The target was a DUF3833 family protein.

Target sequence: MSGLKSALFGLSVGLFSSVGAATAADFTFEDYFVGKTVAEGHFAAINGVSRKFTVDLTGKWDGHVLTLREDFRFEDGTRDRKTWRFIKTGPTTYSGTREDVVGNALVRLSGDTARFNYLVYLSPETQSNKVRFYDKMVLKPDGTVLNTAWVTKFGFPVAKTTVSFHKAGHAAKVKAQKHLGIAK

Starting minibinder: DDDFDDDDDNDLGFSKKDFKNLLKKLFKELFGGYDEFFDDFDMDDDMIEHTYKELKDAGLLPLVEKVLGPELYAKFQAAMKKLLAKRALQ

Modelled complex:
């Protein structure tokens, strides 16, 4: 009895899951971020602070959890490392955690777009000093991902972050084009 | 990016554009100025929901009422109630 009901339930769940994931097939984190990814980013705050940075990303997928290590290099030479863990909770959803994130970030996929927001401690020493990030990631036809994020405090925008992701071979091509002065 | 952001056809009379304008006025009231940073700030329902909750938790709703006046504040509260109810179903 249990084996027959499980088989019928599994078939129904599989078909329902396929229907529910029909538009999400354009962008998933495990398809894009597994392996090596490179990013260039810019942080600009309302108080005039501006920081450019690069990120080397290493992603590992175990069939359930994407572990995405981010190795930051800032233009002043400082470094940082943060690691996202994204647990796949459905065909178009993840639950994410990171060292400096309060609780979980719910990620929702829709077509080529991922959206999530999360509360971040600005430093380990000042747990009361928190800002909220609103991330939007868009997978572009050329295989790059553009992540824009508004950073807010009490609802007011205090900073904006822009990060462009590309796979390692693509990064070398983009750098060569920029060096030659080819506008995108 | 939906029609709700740009139209007066909001059935509660308080649009996403009105919410952004509210934030600009609150910023001016609290800090004495306007910042061009707001010109590019684009809000979706998720941002509006969390912003409302943070303003409420910070005790800033009396300032919102002061900035909007009682008629528009009533529309604001009705719009936020509808948004929260819609989001709770998701």
């Amino acid at each position: 009895m249990s084996g027959l009901k499980s088989a019928l339930f599994g078939l129904s769940v599989g078909l329902f899951s396929s229907v529910g994931a029909a538009t999400a097939a354009d962008f998933t984190f495990e398809d894009y971020f597994v392996g090596k990814t490179v990013a260039e980013g810019h942080f600009a705050a309302i108080n005039g602070v501006s920081r450019k940075f690069t990120v080397d990303l290493t992603g590992k997928w175990d069939g359930h959890v994407l572990t995405l290590r981010e190795d930051f290099r800032f233009e002043d030479g400082t470094r940082d490392r943060k690691t996202w863990r994204f647990i796949k909770t459905g065909p178009t959803t993840y639950s994410g955690t990171r060292e400096d994130v309060v609780g979980n970030a719910l990620v929702r996929l829709s077509g080529d777009t991922a959206r999530f927001n999360y509360l971040v401690y600005l430093s380990p020493e000042t747990q009361s000093n928190k800002v909220r990030f609103y991330d939007k990631m868009v997978l572009k036809p050329d295989g790059t991902v553009l992540n824009t994020a508004w950073v807010t405090k009490f609802g007011f925008p205090v900073a904006k972050t822009t990060v462009s992701f590309h796979k390692a071979g693509h990064a070398a091509k983009v750098k060569a084009q920029k060096h030659l002065g080819i506008a995108k | 990016d939906d029609d709700f952001d740009d139209d007066d056809d909001n059935d509660l009379g308080f649009s996403k554009k009105d919410f952004k304008n509210l934030l600009k006025k609150l910023f001016k009231e609290l800090f004495g100025g306007y910042d061009e940073f707001f010109d590019d700030f684009d809000m979706d329902d998720d941002m509006i929901e969390h912003t409302y909750k943070e303003l409420k938790d910070a005790g800033l709703l009396p300032l919102v009422e002061k900035v909007l006046g009682p008629e528009l504040y009533a529309k604001f509260q009705a719009a936020m109630k509808k948004l929260l109810a819609k989001r709770a179903l998701q």

Every structure and outcome described here came from a model's prediction, and none was measured in an experiment.

The F37→M mutant was predicted to bind about as well as the starting design, which remained the baseline. In the binder's second helix, F37 lay against target residues I46, W150 and the stretch from P157 to K160. Methionine covered nearly the same patch, trading K160 for A45, which suggested that this largely hydrophobic surface did not require an aromatic ring.

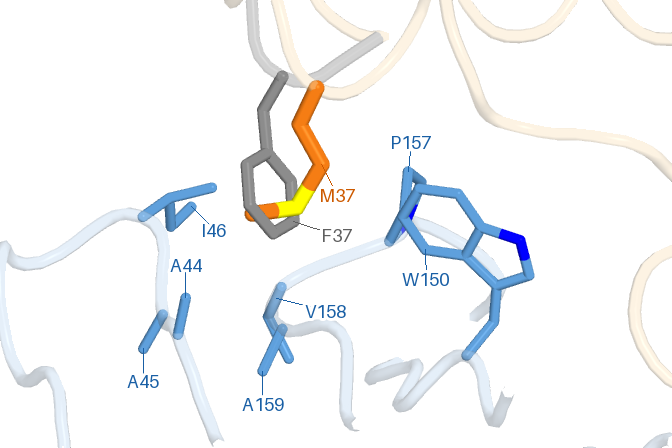
F37→M, with the old side chain in gray, the new one in orange, and target residues including I46, W150 and P157 in blue. These views use one predicted model apiece and draw its polar contacts as dashes; the description keeps to bonds found in a majority of the models.

Computed against the baseline, F37→L with T51→R came out strongly negative for binding. T51, in the binder's third helix, had rested on target G155, where a long, charged arginine might be hard to accommodate. The mutant could not be placed reliably on the target, however, so its contacts offered no way to tell which edit was responsible.

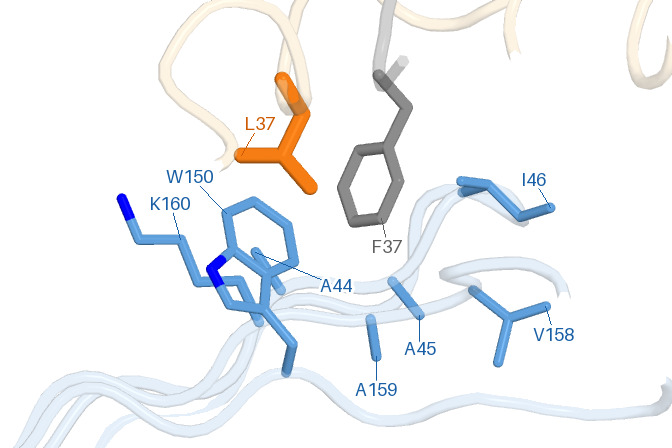
The F37→L edit near target I46, W150 and V158.

What L23→M with T51→H did to predicted binding was reduce it. In the binder's first helix, residue 23 moved from target F156 to P157, while binder F37 lost its own contact with P157. H51 added a hydrogen bond to the backbone of target G155, but binder E54 slipped off target F154. The new bond may not have made up for the disturbed packing.

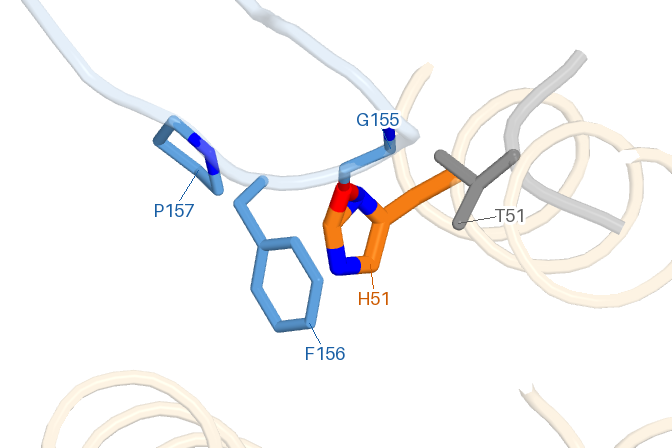
The T51→H edit beside target G155, F156 and P157.

Modelled binding deteriorated after F41→A and D44→F, both in the loop following the second helix. F41 had nestled against target W150, T152 and P157, while D44 only grazed R115. Neither replacement made a lasting contact. The binder shifted, gaining salt bridges from its D40 to target R115 and K136 but losing packing on I46 and F156. Removing the F41 ring seemed the likelier cause, though it was not tested alone.

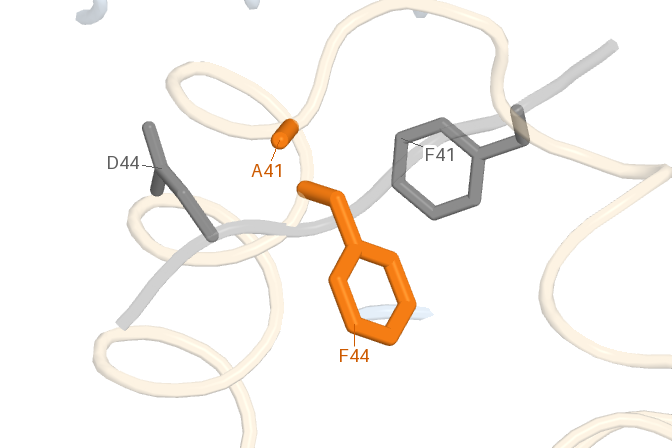
F41→A and D44→F, with the old binder laid onto the new pose.

In the F37→D mutant, the binder's predicted hold on the target was weaker. Aspartate gave up the whole patch around target I46, W150 and P157, as might be expected of a short, charged group facing a greasy surface. Binder Y34 picked up I46 and binder D42 formed a salt bridge with target K136, apparently without covering the loss.

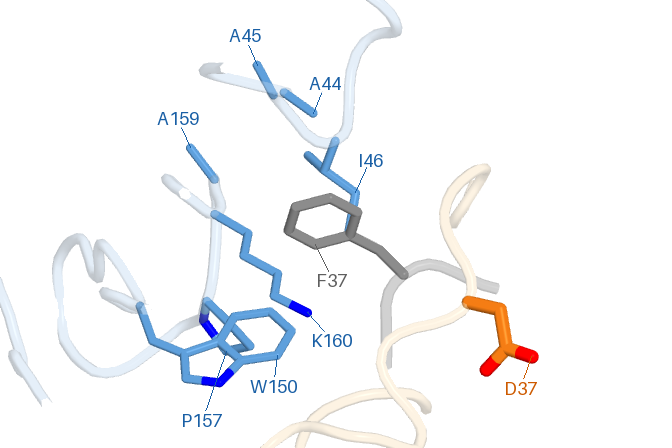
F37→D with target I46, W150, P157 and K160.

The pair L23→F and D44→G was expected to leave the binder attached less tightly. Like the earlier methionine, F23 sat on target P157 instead of F156, and binder F37 again lost P157. Glycine removed a faint contact with target R115 and may have loosened the loop. Either edit could have contributed.

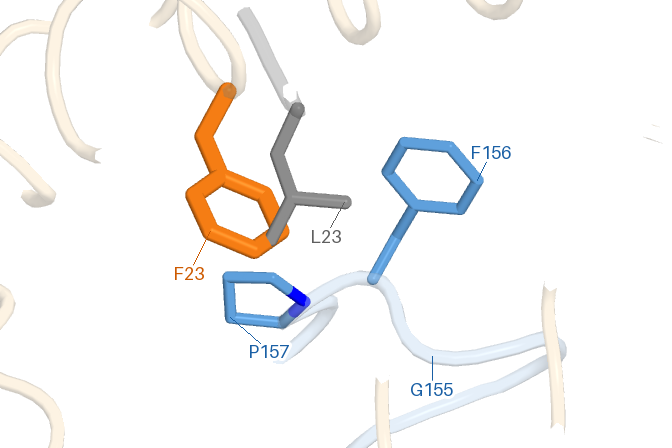
The L23→F edit beside target G155, F156 and P157.

The mutant carrying D40→Y and D42→W was predicted to bind less avidly than the baseline. D40, in the second helix, had leaned on target W150, which the larger tyrosine hardly reached. In the adjoining loop, residue 42 exchanged a glancing contact with W150 for packing against target K136. The added aromatic bulk thus brought less contact with W150, a possible reason for the decline.

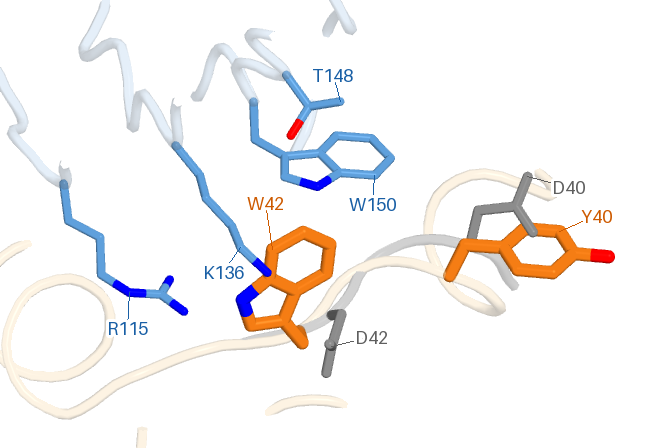
D40→Y and D42→W near target R115, K136, T148 and W150.

Computed against the baseline, D42→L was essentially flat for binding and was not kept. The aspartate had only brushed target W150, and leucine found no stable partner, consistent with a position on the fringe of the interface. Binder M47 also lost its contact with W150, at no apparent cost.

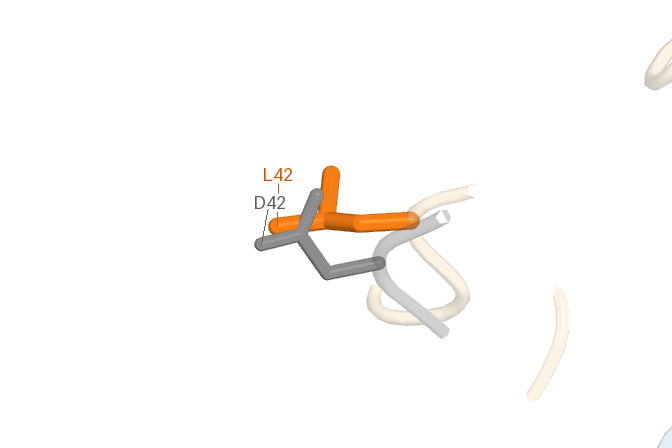
D42→L in the binder's loop.

The predicted effect of H50→N on binding was to improve it. In the third helix, histidine had hydrogen-bonded to target N117 and lain against R132 and Y134. Asparagine kept the N117 bond and the R132 contact while forming a hydrogen bond to Y134. Its compact amide, able to both donate and accept, probably matched this polar patch better. This mutant became the baseline.

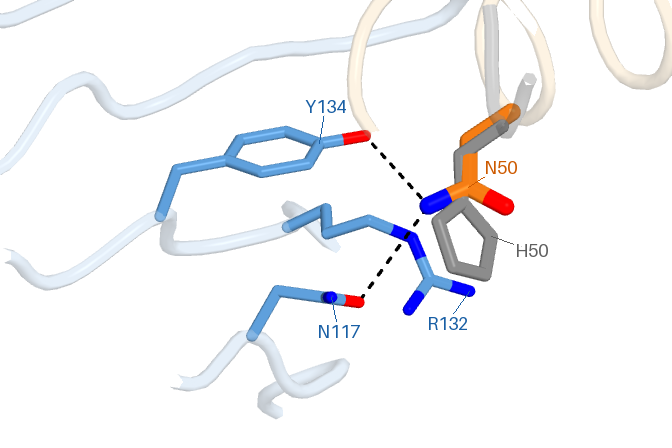
H50→N with target N117, R132 and Y134.

After D46→Y, modelled binding deteriorated. In the new baseline, this third-helix aspartate only skimmed target R108, N117 and Y134, whereas tyrosine pressed against N117. The contacts did not explain the decline, although losing a negative charge near R108 may have mattered.

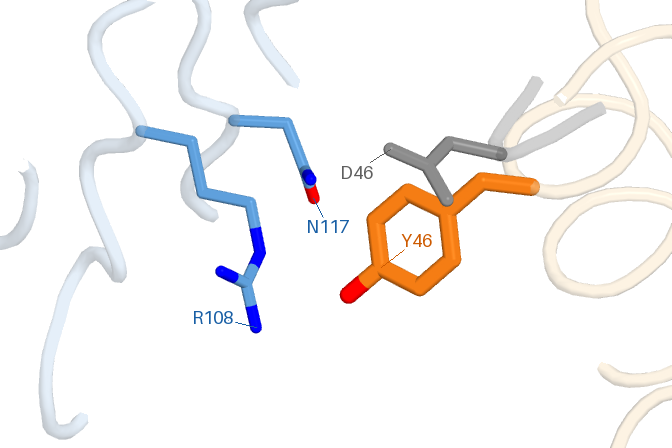
The binder's D46→Y edit near target R108 and N117.

In the T51→N mutant, the computed grip on the target was weaker. Asparagine stayed on target G155 and hydrogen-bonded to its backbone, as histidine had. Meanwhile, binder F41 lost target T152 and binder A58 lost target F154. Position 51 seemed to sit so close to the target's backbone that even a modestly longer side chain disturbed packing elsewhere.

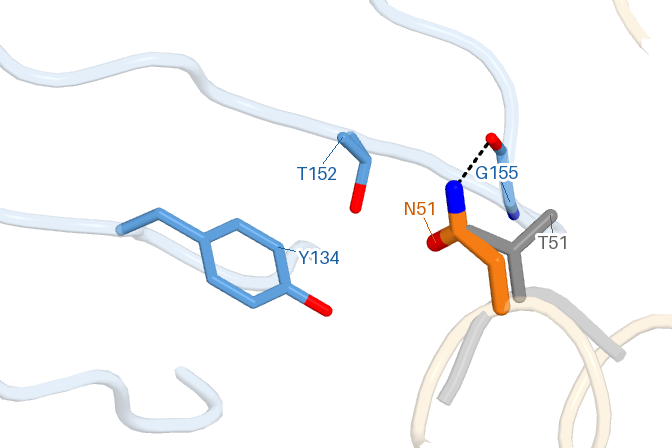
T51→N with target Y134, T152 and G155.

Together, D35→N and F37→L were expected to leave the binder bound more tightly. In the loop before the second helix, N35 kept the contact with target I46 and added a hydrogen bond to the backbone of P157, plausibly because an amide can donate where a carboxylate cannot. L37 retained the middle of its hydrophobic patch while letting go of target A45 and K160, and binder E54 lost target F154. Neither edit was isolated, but leucine was evidently acceptable here, casting suspicion on arginine in the earlier pairing with T51→R. Both edits joined the baseline.

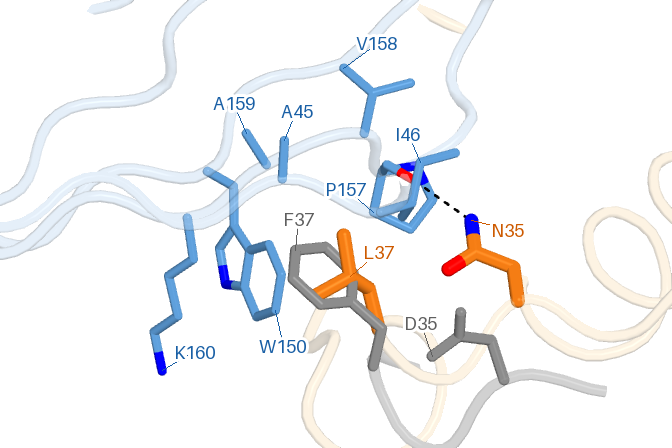
D35→N and F37→L against target residues including I46, W150 and P157.

The mutant combining L23→M and M43→Y was predicted to bind more avidly than the baseline. This time M23 stayed on target F156 and also reached G155. Loop residue 43, previously without a consistent partner, now lay against G155 and hydrogen-bonded to its backbone. Binder F31 joined the cluster around F156, and binder E54 regained F154. Since L23→M had also appeared in a mutant that fared worse, the tyrosine was a tempting explanation, but its share could not be separated out. Both edits were carried forward.

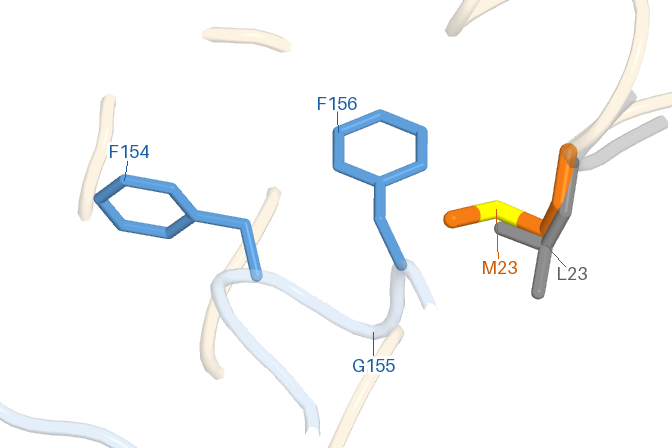
The L23→M edit beside target F154, G155 and F156.

Compared with that baseline, T51→S was about neutral for computed binding, and threonine stayed. Serine eased away from target G155, only grazing it and F154, while binder F27 gained a contact with target I46. The position appeared to tolerate a smaller side chain more readily than a larger one.

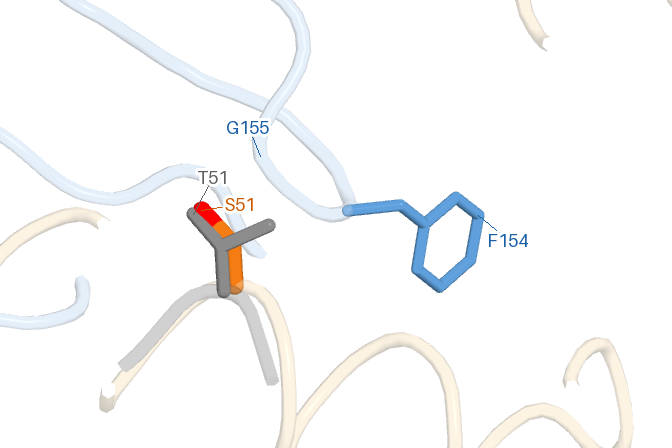
T51→S near target F154 and G155.

What N50→D with T51→F did to predicted binding was cut it sharply. D50 kept the hydrogen bond to target Y134 but lost the one to N117, along with the R132 contact. F51 spread over target G155 and F156, while binder M23 lost G155 and binder N35 and L37 lost their contacts with P157. N35 bonded to the backbone of target I46 instead. Crowding at 51 and the missing hydrogen-bond donor at 50 were both plausible causes.

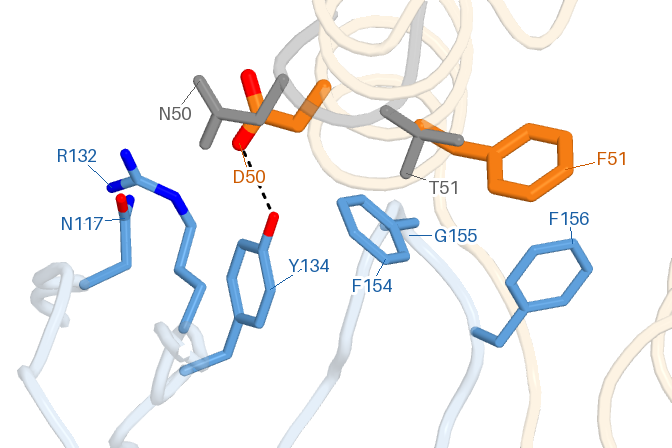
N50→D and T51→F with target residues including N117, Y134, G155 and F156.

Modelled binding deteriorated severely after L26→K. Lysine still touched target F156 from the first helix, but it put a charge among the hydrophobic side chains surrounding that ring. The disturbance seemed to spread: binder N35 lost its bond to target P157, and binder L37 came off P157 and V158. New contacts from binder F27 to target I46 and binder L60 to target F154 did not compensate.

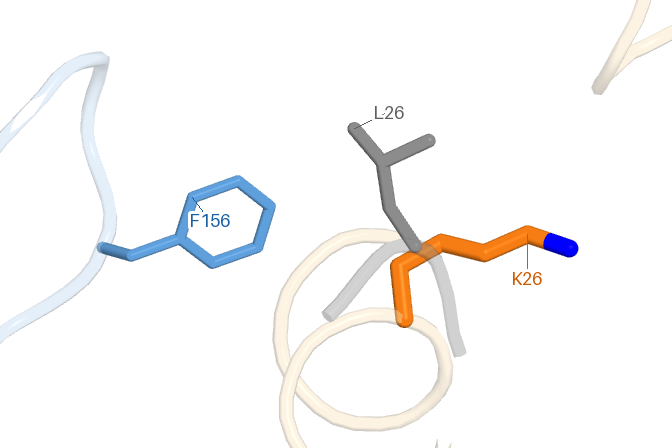
L26→K against target F156.

In the E54→F mutant, the binder's predicted hold was far weaker. From the third helix, glutamate had formed a salt bridge with target R132 while resting against F154. Phenylalanine kept only the F154 contact, and binder A58 lost its own contact with that ring. Breaking the charge pair was the most likely cause.

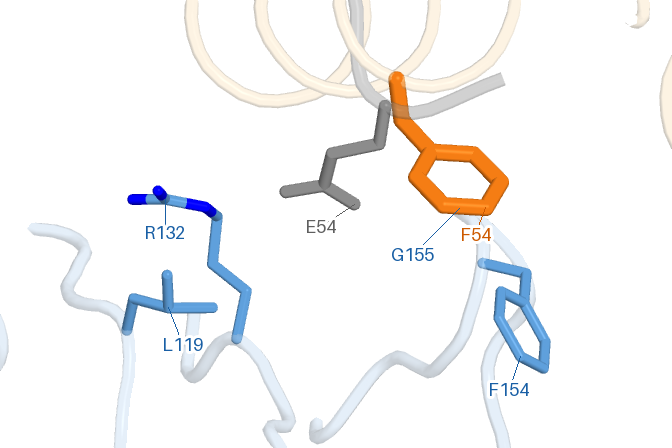
E54→F with target L119, R132, F154 and G155.

The N35→W edit was expected to leave the binder bound less tightly. Tryptophan gave up the hydrogen bond to the backbone of target P157 and found no lasting contact in return, while binder L37 lost target V158 and A159. The small amide may have helped to seat the neighboring helix in a way the bulky ring could not.

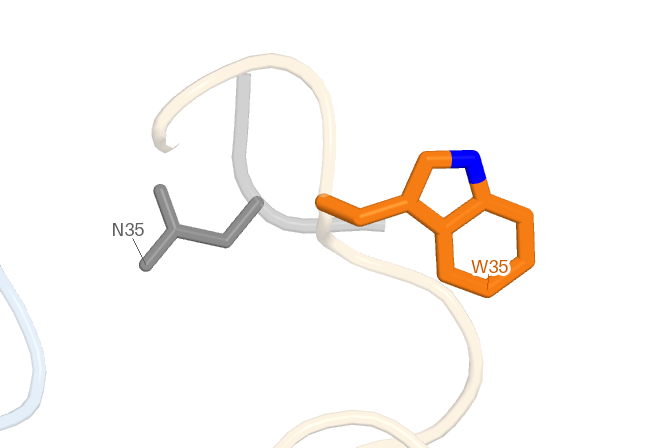
N35→W, with the old binder laid onto the new pose.

The best design overall carried L23→M, D35→N, F37→L, M43→Y and H50→N. It was predicted to bind far better than the starting design, and its interface was modelled with confidence.

Final sequence: DDDFDDDDDNDLGFSKKDFKNLMKKLFKELFGGYNELFDDFDYDDDMIENTYKELKDAGLLPLVEKVLGPELYAKFQAAMKKLLAKRALQ

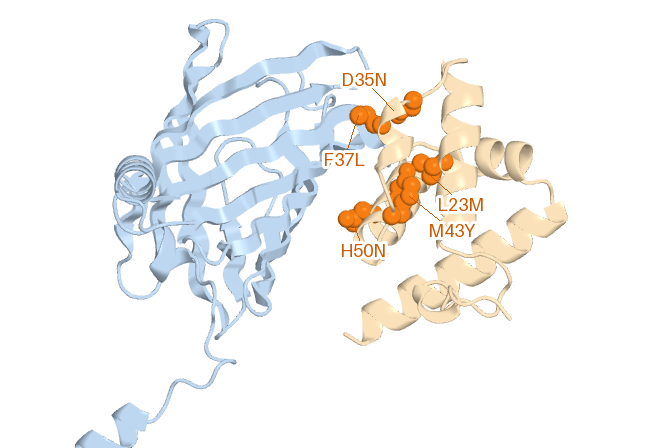
The whole final complex, with the target in pale blue, the binder in pale orange, and side chains that differ from the start as orange spheres.

Against this target, the predictions favored a binder that covered neighboring hydrophobic patches. Binder M23, L26, F27, L30 and F31 gathered around target F156, while binder L37, F38 and F41 covered the surface around target I46, W150 and P157. Position 37 accepted phenylalanine, methionine or, alongside N35, leucine.

Around that packing, the predictions favored well-placed polar groups: glutamate at binder position 54 to pair with target R132, and asparagine at 50 to bond with target N117 and Y134. Asparagine at 35 and tyrosine at 43, each introduced with a second edit, reached the target's backbone at P157 and G155, respectively. Binder position 51, close against G155, did best with a small threonine or serine.

The predictions argued against putting charge into the hydrophobic patches, as with lysine at 26 or aspartate at 37, and against giving up the salt bridge at 54, enlarging 51, or placing bulky rings at binder positions 35 and 46. A new hydrogen bond was not enough in itself, and tended to accompany better predicted binding when most of the surrounding packing survived.